Client: My target is a restriction endonuclease from Cytophagales, possibly a single domain: MLAETRSKISYEDVLANVIENIKKQGYENIRADLSDYEAPHQLTGKTNDINFTPDVTAEKNEGKAYFEISTKMDQPNELINKWKLLEMLAQMKNGKFQIFVPHGHMKFTQELIKDHNINAELVKL

My starting design is an 86-residue minibinder: MSEEEREKYIKKQARIWAKLAYVFLNYEGINISFNYLLSAFYRGFSKYGVEGFFKKLEEASKKSEKDYKLFERFMEFAKEIRESDQ

In silico complex, binder last:
């Protein structure tokens, strides 16, 4: 089986795994782009025509947390901006910013957050 | 508020505002390093307080219509981002 076939694991399958993980962490009021869930709130900046949707959001201990799935990409500038804003929001909301990393994507993810001063807890899938 | 608590608050605010400024400026086509922005906000907040620093920044921006419009857009951007996540 070609490596490309393995790397195309369904986003919804990965998302389901993330949700199971954060439930075990004690998170509630989970929002995600799956049929059984309400969509996450978008970050909207009309001034710069920004519209970012977190992969998952949830709440714990009166704080809001943001969860992202990292997969390799060629031009990560928009992702960097998105993650900086999510980290900032987590800090403001007394919550966490976690990045879930599927197999084969850890080096990309580690280098990206290091190079761009992003504080995030990395969770290996 | 103790001096330790004030220092912690200022560091937290500086990181928040530096991230907002970095993203905003990037979308405006202005590339300034995050560490430079962080240092500038930290020093400004330490000297004038958070509110006081932004009053100084607004005053300084009025020396140029372009700078004042940039300041206004930045403050509106920050408000929009914070309010959109309700």
């Amino acid at each position: 089986m070609l490596a490309e076939t393995r790397s195309k694991i369904s986003y919804e399958d990965v998302l389901a795994n993330v949700i199971e993980n954060i439930k075990k962490q004690g998170y509630e009021n989970i929002r995600a782009d799956l049929s059984d869930y309400e969509a996450p709130h978008q970050l909207t900046g009309k001034t710069n025509d920004i519209n970012f949707t977190p992969d998952v959001t949830a709440e714990k201990n009166e704080g809001k947390a943001y969860f992202e799935i990292s997969t390799k990409m060629d031009q990560p500038n928009e992702l960097i901006n998105k993650w900086k804003l999510l980290e900032m929001l987590a800090q403001m909301k007394n919550g966490k910013f976690q990045i879930f990393v599927p197999h084969g994507h850890m080096k990309f993810t580690q280098e990206l957050i290091k190079d761009h001063n992003i504080n995030a807890e990395l969770v290996k899938l | 508020m103790s001096e330790e608590e004030r220092e912690k608050y200022i560091k937290k605010q500086a990181r928040i505002w530096a991230k907002l400024a970095y993203v905003f400026l990037n979308y405006e086509g202005i590339n300034i390093s995050f560490n430079y922005l962080l240092s500038a906000f930290y020093r400004g907040f330490s000297k004038y307080g958070v509110e006081g620093f932004f009053k100084k920044l607004e005053e300084a921006s009025k020396k140029s219509e372009k700078d004042y419009k940039l300041f206004e857009r930045f403050m509106e951007f920050a408000k929009e981002i914070r309010e959109s996540d309700q």

How does it sit?

Consultant: All structures and binding effects here are model predictions, so experiments might show otherwise. The binder's first helix lays I16, K19, L20 and V23 along the target helix bearing K84, E87 and M88. Its fourth helix and tail meet the target's L43 to T47 stretch and nearby K64 and Y66.

Client: What is the expected outcome of the first trial, D85E?

Consultant: Binding is likely comparable to the start. The longer acid keeps the salt bridge to target K64 and hydrogen bond to Y66, though not the bridge to K93. The start remains the baseline.

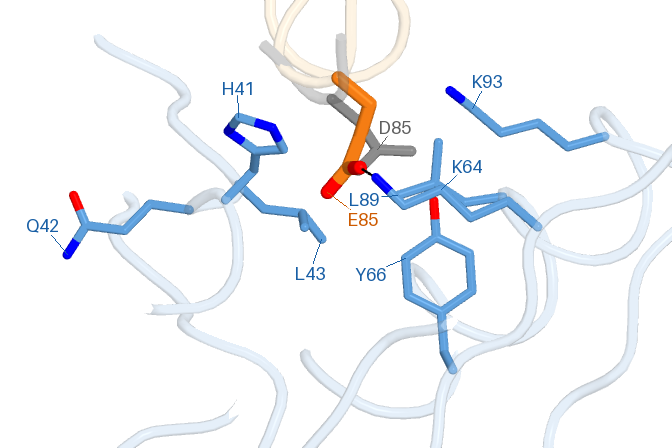
D85E near target K64, Y66 and K93, with the old side chain gray, the new orange and target residues blue. Throughout, dashed lines are the polar contacts of just the one model drawn; the text goes by what most predictions agree on, which may be fewer bonds.

Client: Is binding gained or reduced with R82M+S84N?

Consultant: Gained, by prediction, making this the baseline. M82 still touches target M92, and N84 still bonds to target T44's backbone, while binder I81 gains target L43. Methionine may suit its nonpolar neighbour better than arginine, but neither edit can be credited alone.

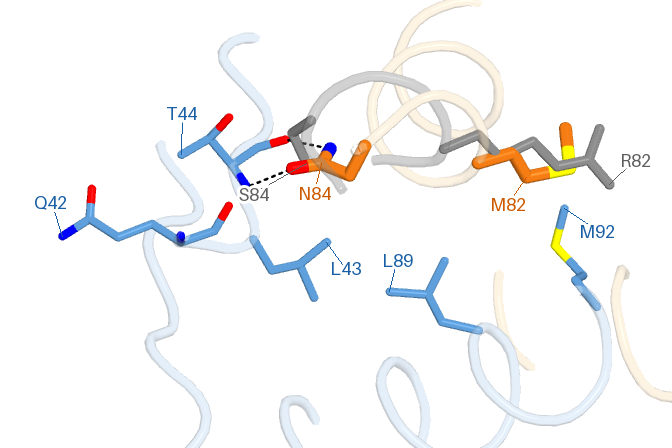
R82M+S84N near target L43, T44 and M92.

Client: Does E80L reduce binding?

Consultant: Yes, it is predicted to, so E80 stays. Leucine still rests against target G45 and K46, but cannot reproduce glutamate's hydrogen bonds to T47 and the backbone of K46 and T47.

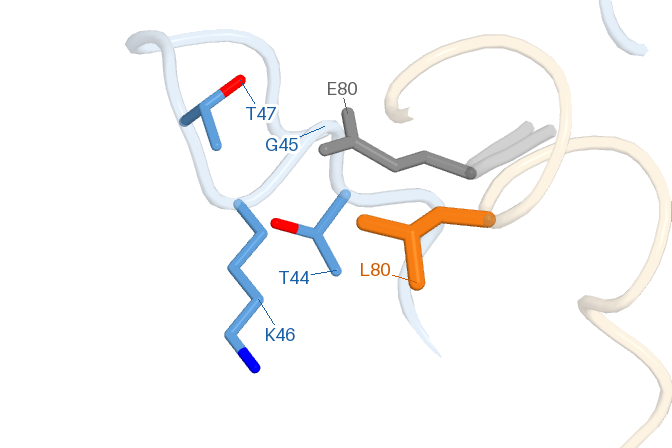
E80L beside target G45, K46 and T47.

Client: Does I16Y+E80N raise, lower or preserve binding?

Consultant: It lowers predicted binding sharply and is dropped. No reliable placement emerges. Crowding near target M88 and weaker bonding to its T47 loop are both plausible, but cannot be separated.

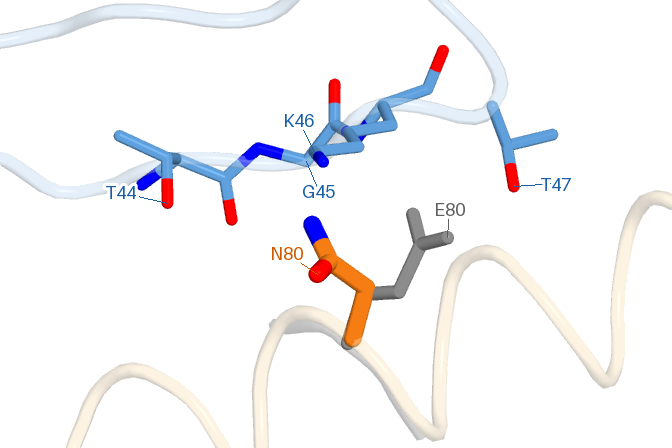
E80N, overlaid on the earlier pose, beside target K46 and T47.

Client: How should I16W compare with the baseline?

Consultant: Binding is likely impaired, so I16 stays. Tryptophan meets the same target residues, M88, Q91 and M92, while binder Y27 loses its hydrogen bond to target E78. The bulky ring may disturb how the helix sits.

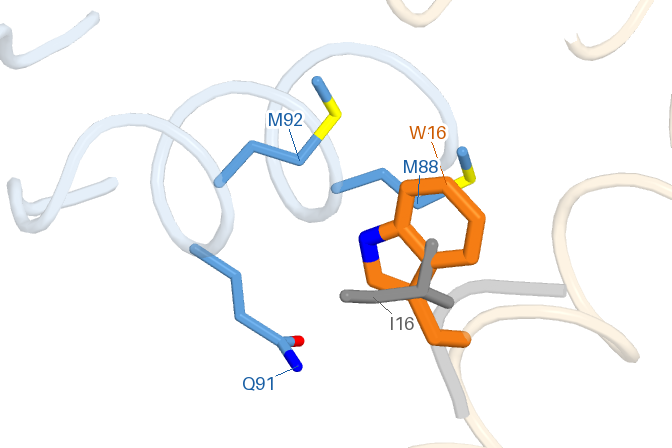
I16W against target M88, Q91 and M92.

Client: Is binding gained or reduced with K19R+N84Q?

Consultant: Neither; predicted binding is about level, and the baseline stands. Arginine keeps the salt bridge to target E87 and reaches N117's backbone, while glutamine adds a hydrogen bond to target T44. Arginine's closeness to the target's positive K84 may offset these gains.

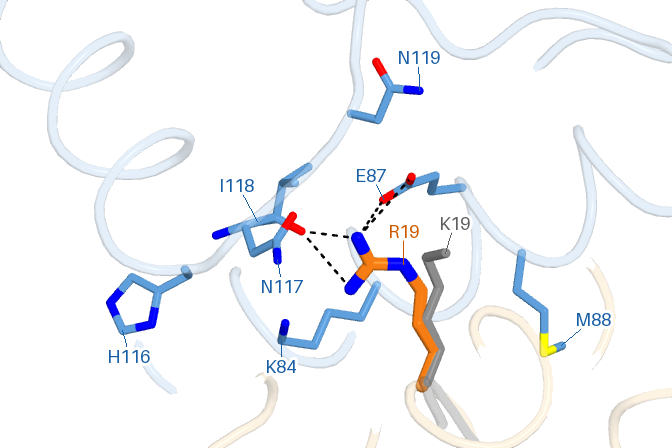
K19R near target K84, E87 and N117.

Client: Does E80L+N84M reduce binding?

Consultant: Yes, greatly in the model, and the pair is discarded. The binder shifts pose, with L80 against target N48 and I50, and M84 reaching target F52, L85 and L89. This new packing apparently cannot replace both positions' lost hydrogen bonds.

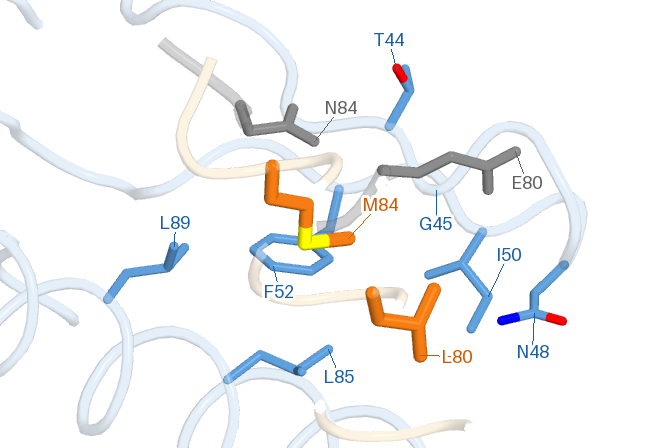
E80L+N84M near target N48, I50, F52 and L85.

Client: Does Y22L raise, lower or preserve binding?

Consultant: It is expected to preserve it. Leucine lies against target K84 as tyrosine does, suggesting the ring is dispensable. The baseline keeps Y22.

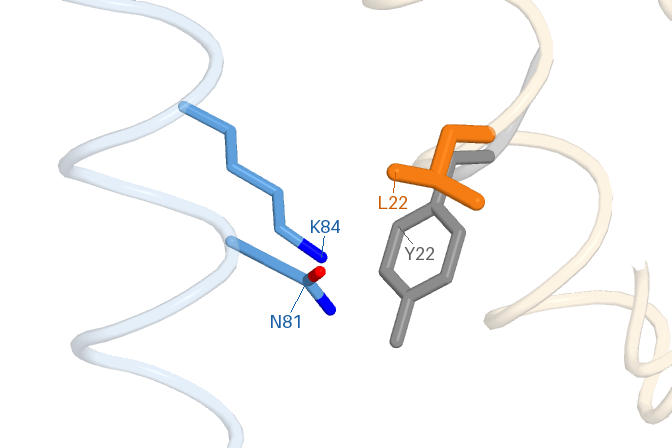
Y22L beside target N81 and K84.

Client: What is the expected outcome of V23Q?

Consultant: Binding is likely much impaired, so V23 stays. Valine nestles among target N81, K84 and L85. The variant has no dependable pose, but a longer, polar side chain probably fits poorly there.

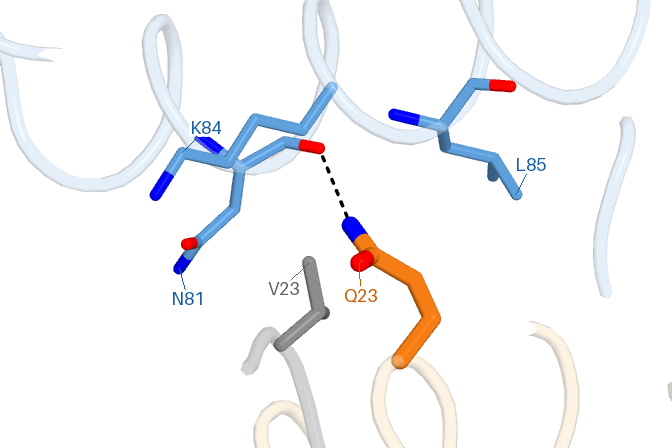
V23Q near target N81, K84 and L85.

Client: Is binding gained or reduced with E76K?

Consultant: A gain is predicted, and K76 joins the baseline. Either side chain only grazes target T47, so the contacts do not explain why reversing the charge helps.

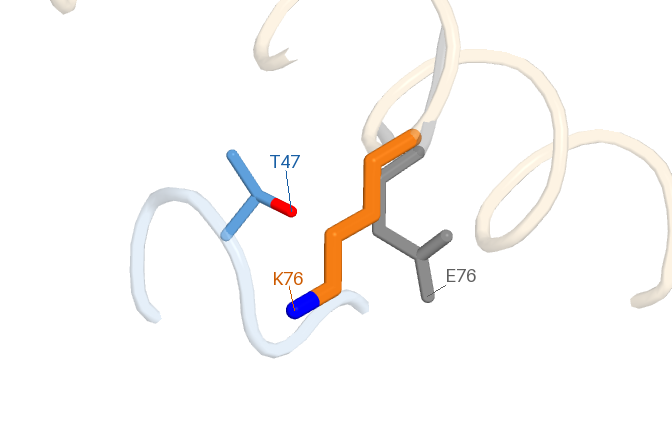
E76K near target T47.

Client: Does V23Y+N84V reduce binding?

Consultant: Yes, computed binding falls steeply, and neither edit is kept. The placement is uncertain. Tyrosine may be too large for valine's niche by target L85, but N84V could also contribute.

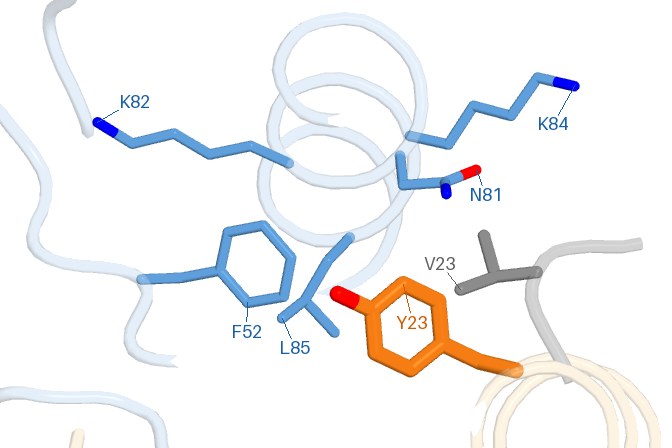
V23Y near target F52, N81, K84 and L85.

Client: Does E80K raise, lower or preserve binding?

Consultant: It lowers modelled binding greatly, so E80 stays. Lysine touches target G45 but loses the hydrogen bonds to K46 and T47. As with leucine, this suggests the loop needs a hydrogen-bond acceptor, and a positive charge near target K46 may add a penalty.

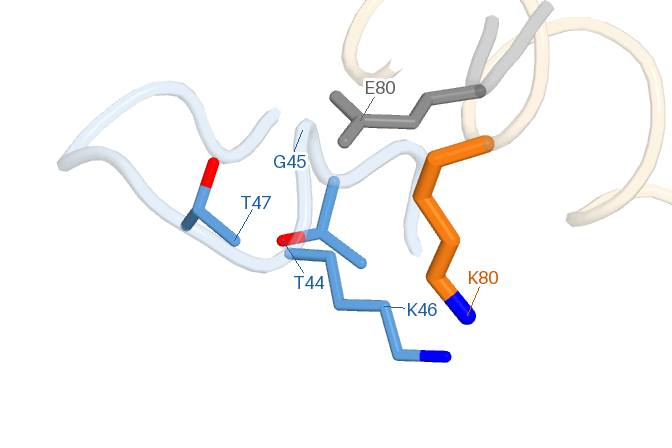
E80K beside target G45, K46 and T47.

Client: How should K19L compare with the baseline?

Consultant: Binding is likely much improved, and L19 is carried forward. Leucine gives up the salt bridge to target E87 but packs against K84 as well as E87 and M88. Binder R15 still pairs with target E87 and gains hydrogen bonds to N117. Leucine probably suits the methionine and the nonpolar stems of those charged side chains, while removing a positive charge near target K84.

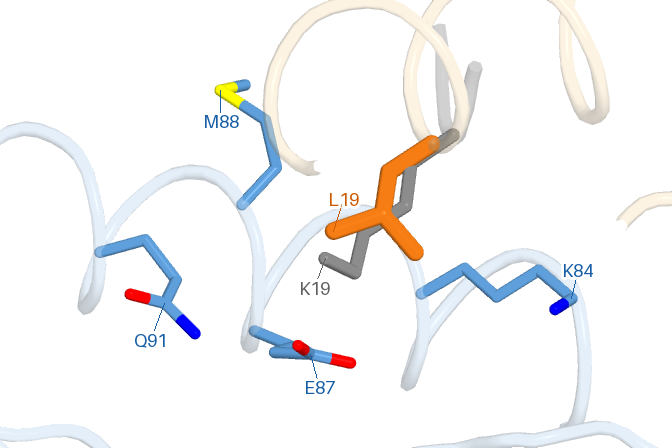
K19L against target K84, E87 and M88.

Client: Is binding gained or reduced with Y27Q?

Consultant: Neither, by prediction, so Y27 stays. Glutamine loses touch with target E78 and N81 but keeps N48 and I50. New contacts from binder F24 and F77 to target N48 may compensate.

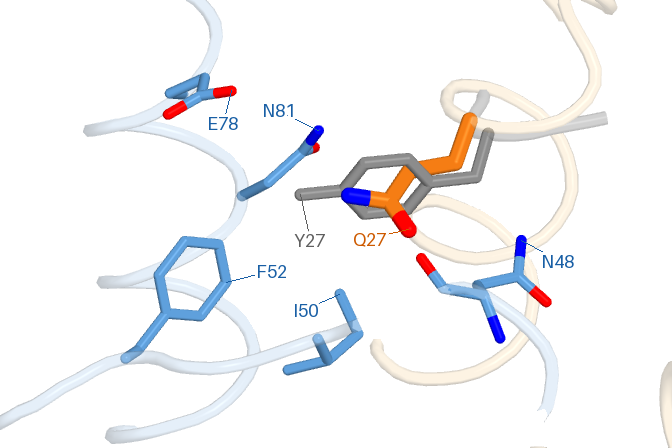
Y27Q near target N48, I50, E78 and N81.

Client: Does K12N+N84Y reduce binding?

Consultant: No, modelled binding holds, and the baseline is unchanged. N12 hydrogen-bonds to target Q91 but lacks lysine's link to N94. Y84 trades a bond to target T44's backbone for one to H41's and spreads onto Q42, Y66 and L89, with no evident net benefit from the pair.

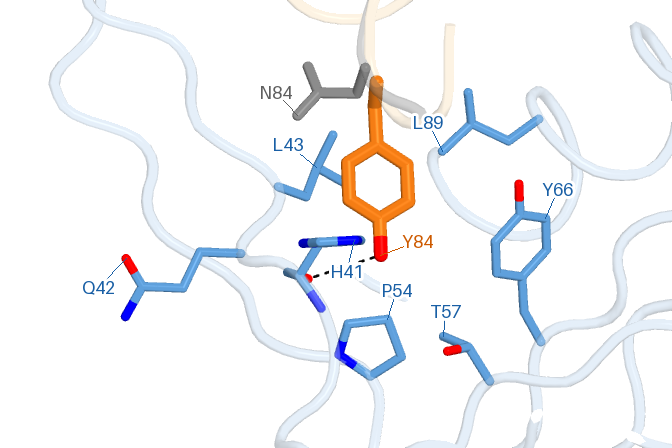
N84Y near target H41, Q42, L43, Y66 and L89.

Client: Does Y27F raise, lower or preserve binding?

Consultant: It is predicted to preserve it, and Y27 remains. Phenylalanine keeps target N48, I50 and N81 but lacks the hydroxyl that bonds to E78. Together with Y27Q, this suggests that bond matters little.

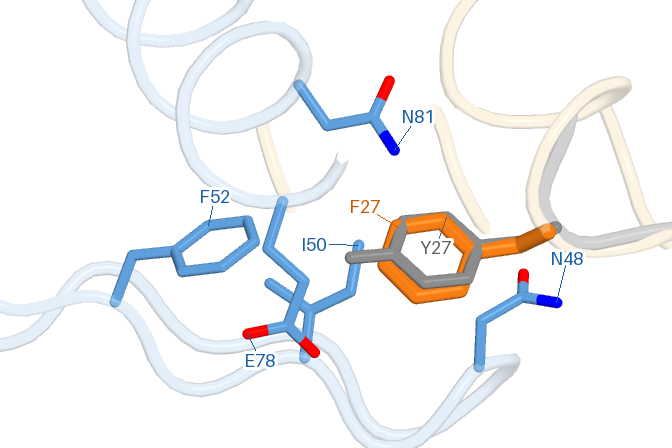
Y27F near target N48, I50, E78 and N81.

Client: Which design is best overall?

Consultant: The one carrying K19L+E76K+R82M+S84N, predicted to bind far better than the start, with a confidently modelled interface: MSEEEREKYIKKQARIWALLAYVFLNYEGINISFNYLLSAFYRGFSKYGVEGFFKKLEEASKKSEKDYKLFERFMKFAKEIMENDQ

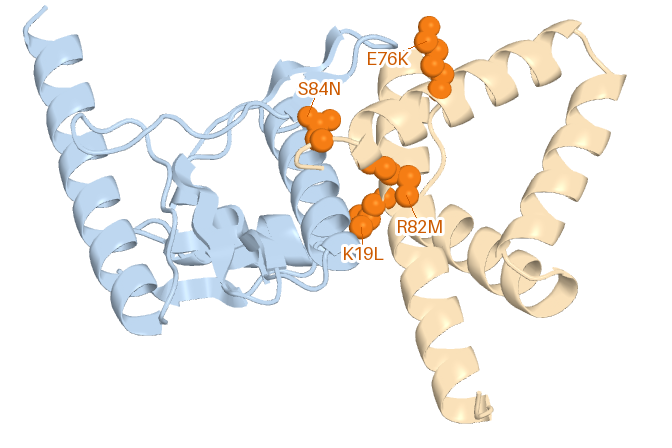
The final complex, target pale blue and binder pale orange, with the K19L, E76K, R82M and S84N side chains as orange spheres.

Client: What does this target want from a binder?

Consultant: The predictions favor modestly sized nonpolar side chains, the binder's I16, L19 and V23, against the target helix around K84, L85 and M88. They also favor glutamate at binder position 80, hydrogen-bonding to the target's K46 and T47. On the binder, M82 and N84 help as a pair, and K76 helps for unclear reasons.

Binder positions 22, 27 and 85 tolerate the replacements tried, while 12 and 84 change only in paired edits, so their preferences are less certain. The predictions argue against tryptophan at 16, glutamine and possibly large rings at 23, and leucine or lysine at 80.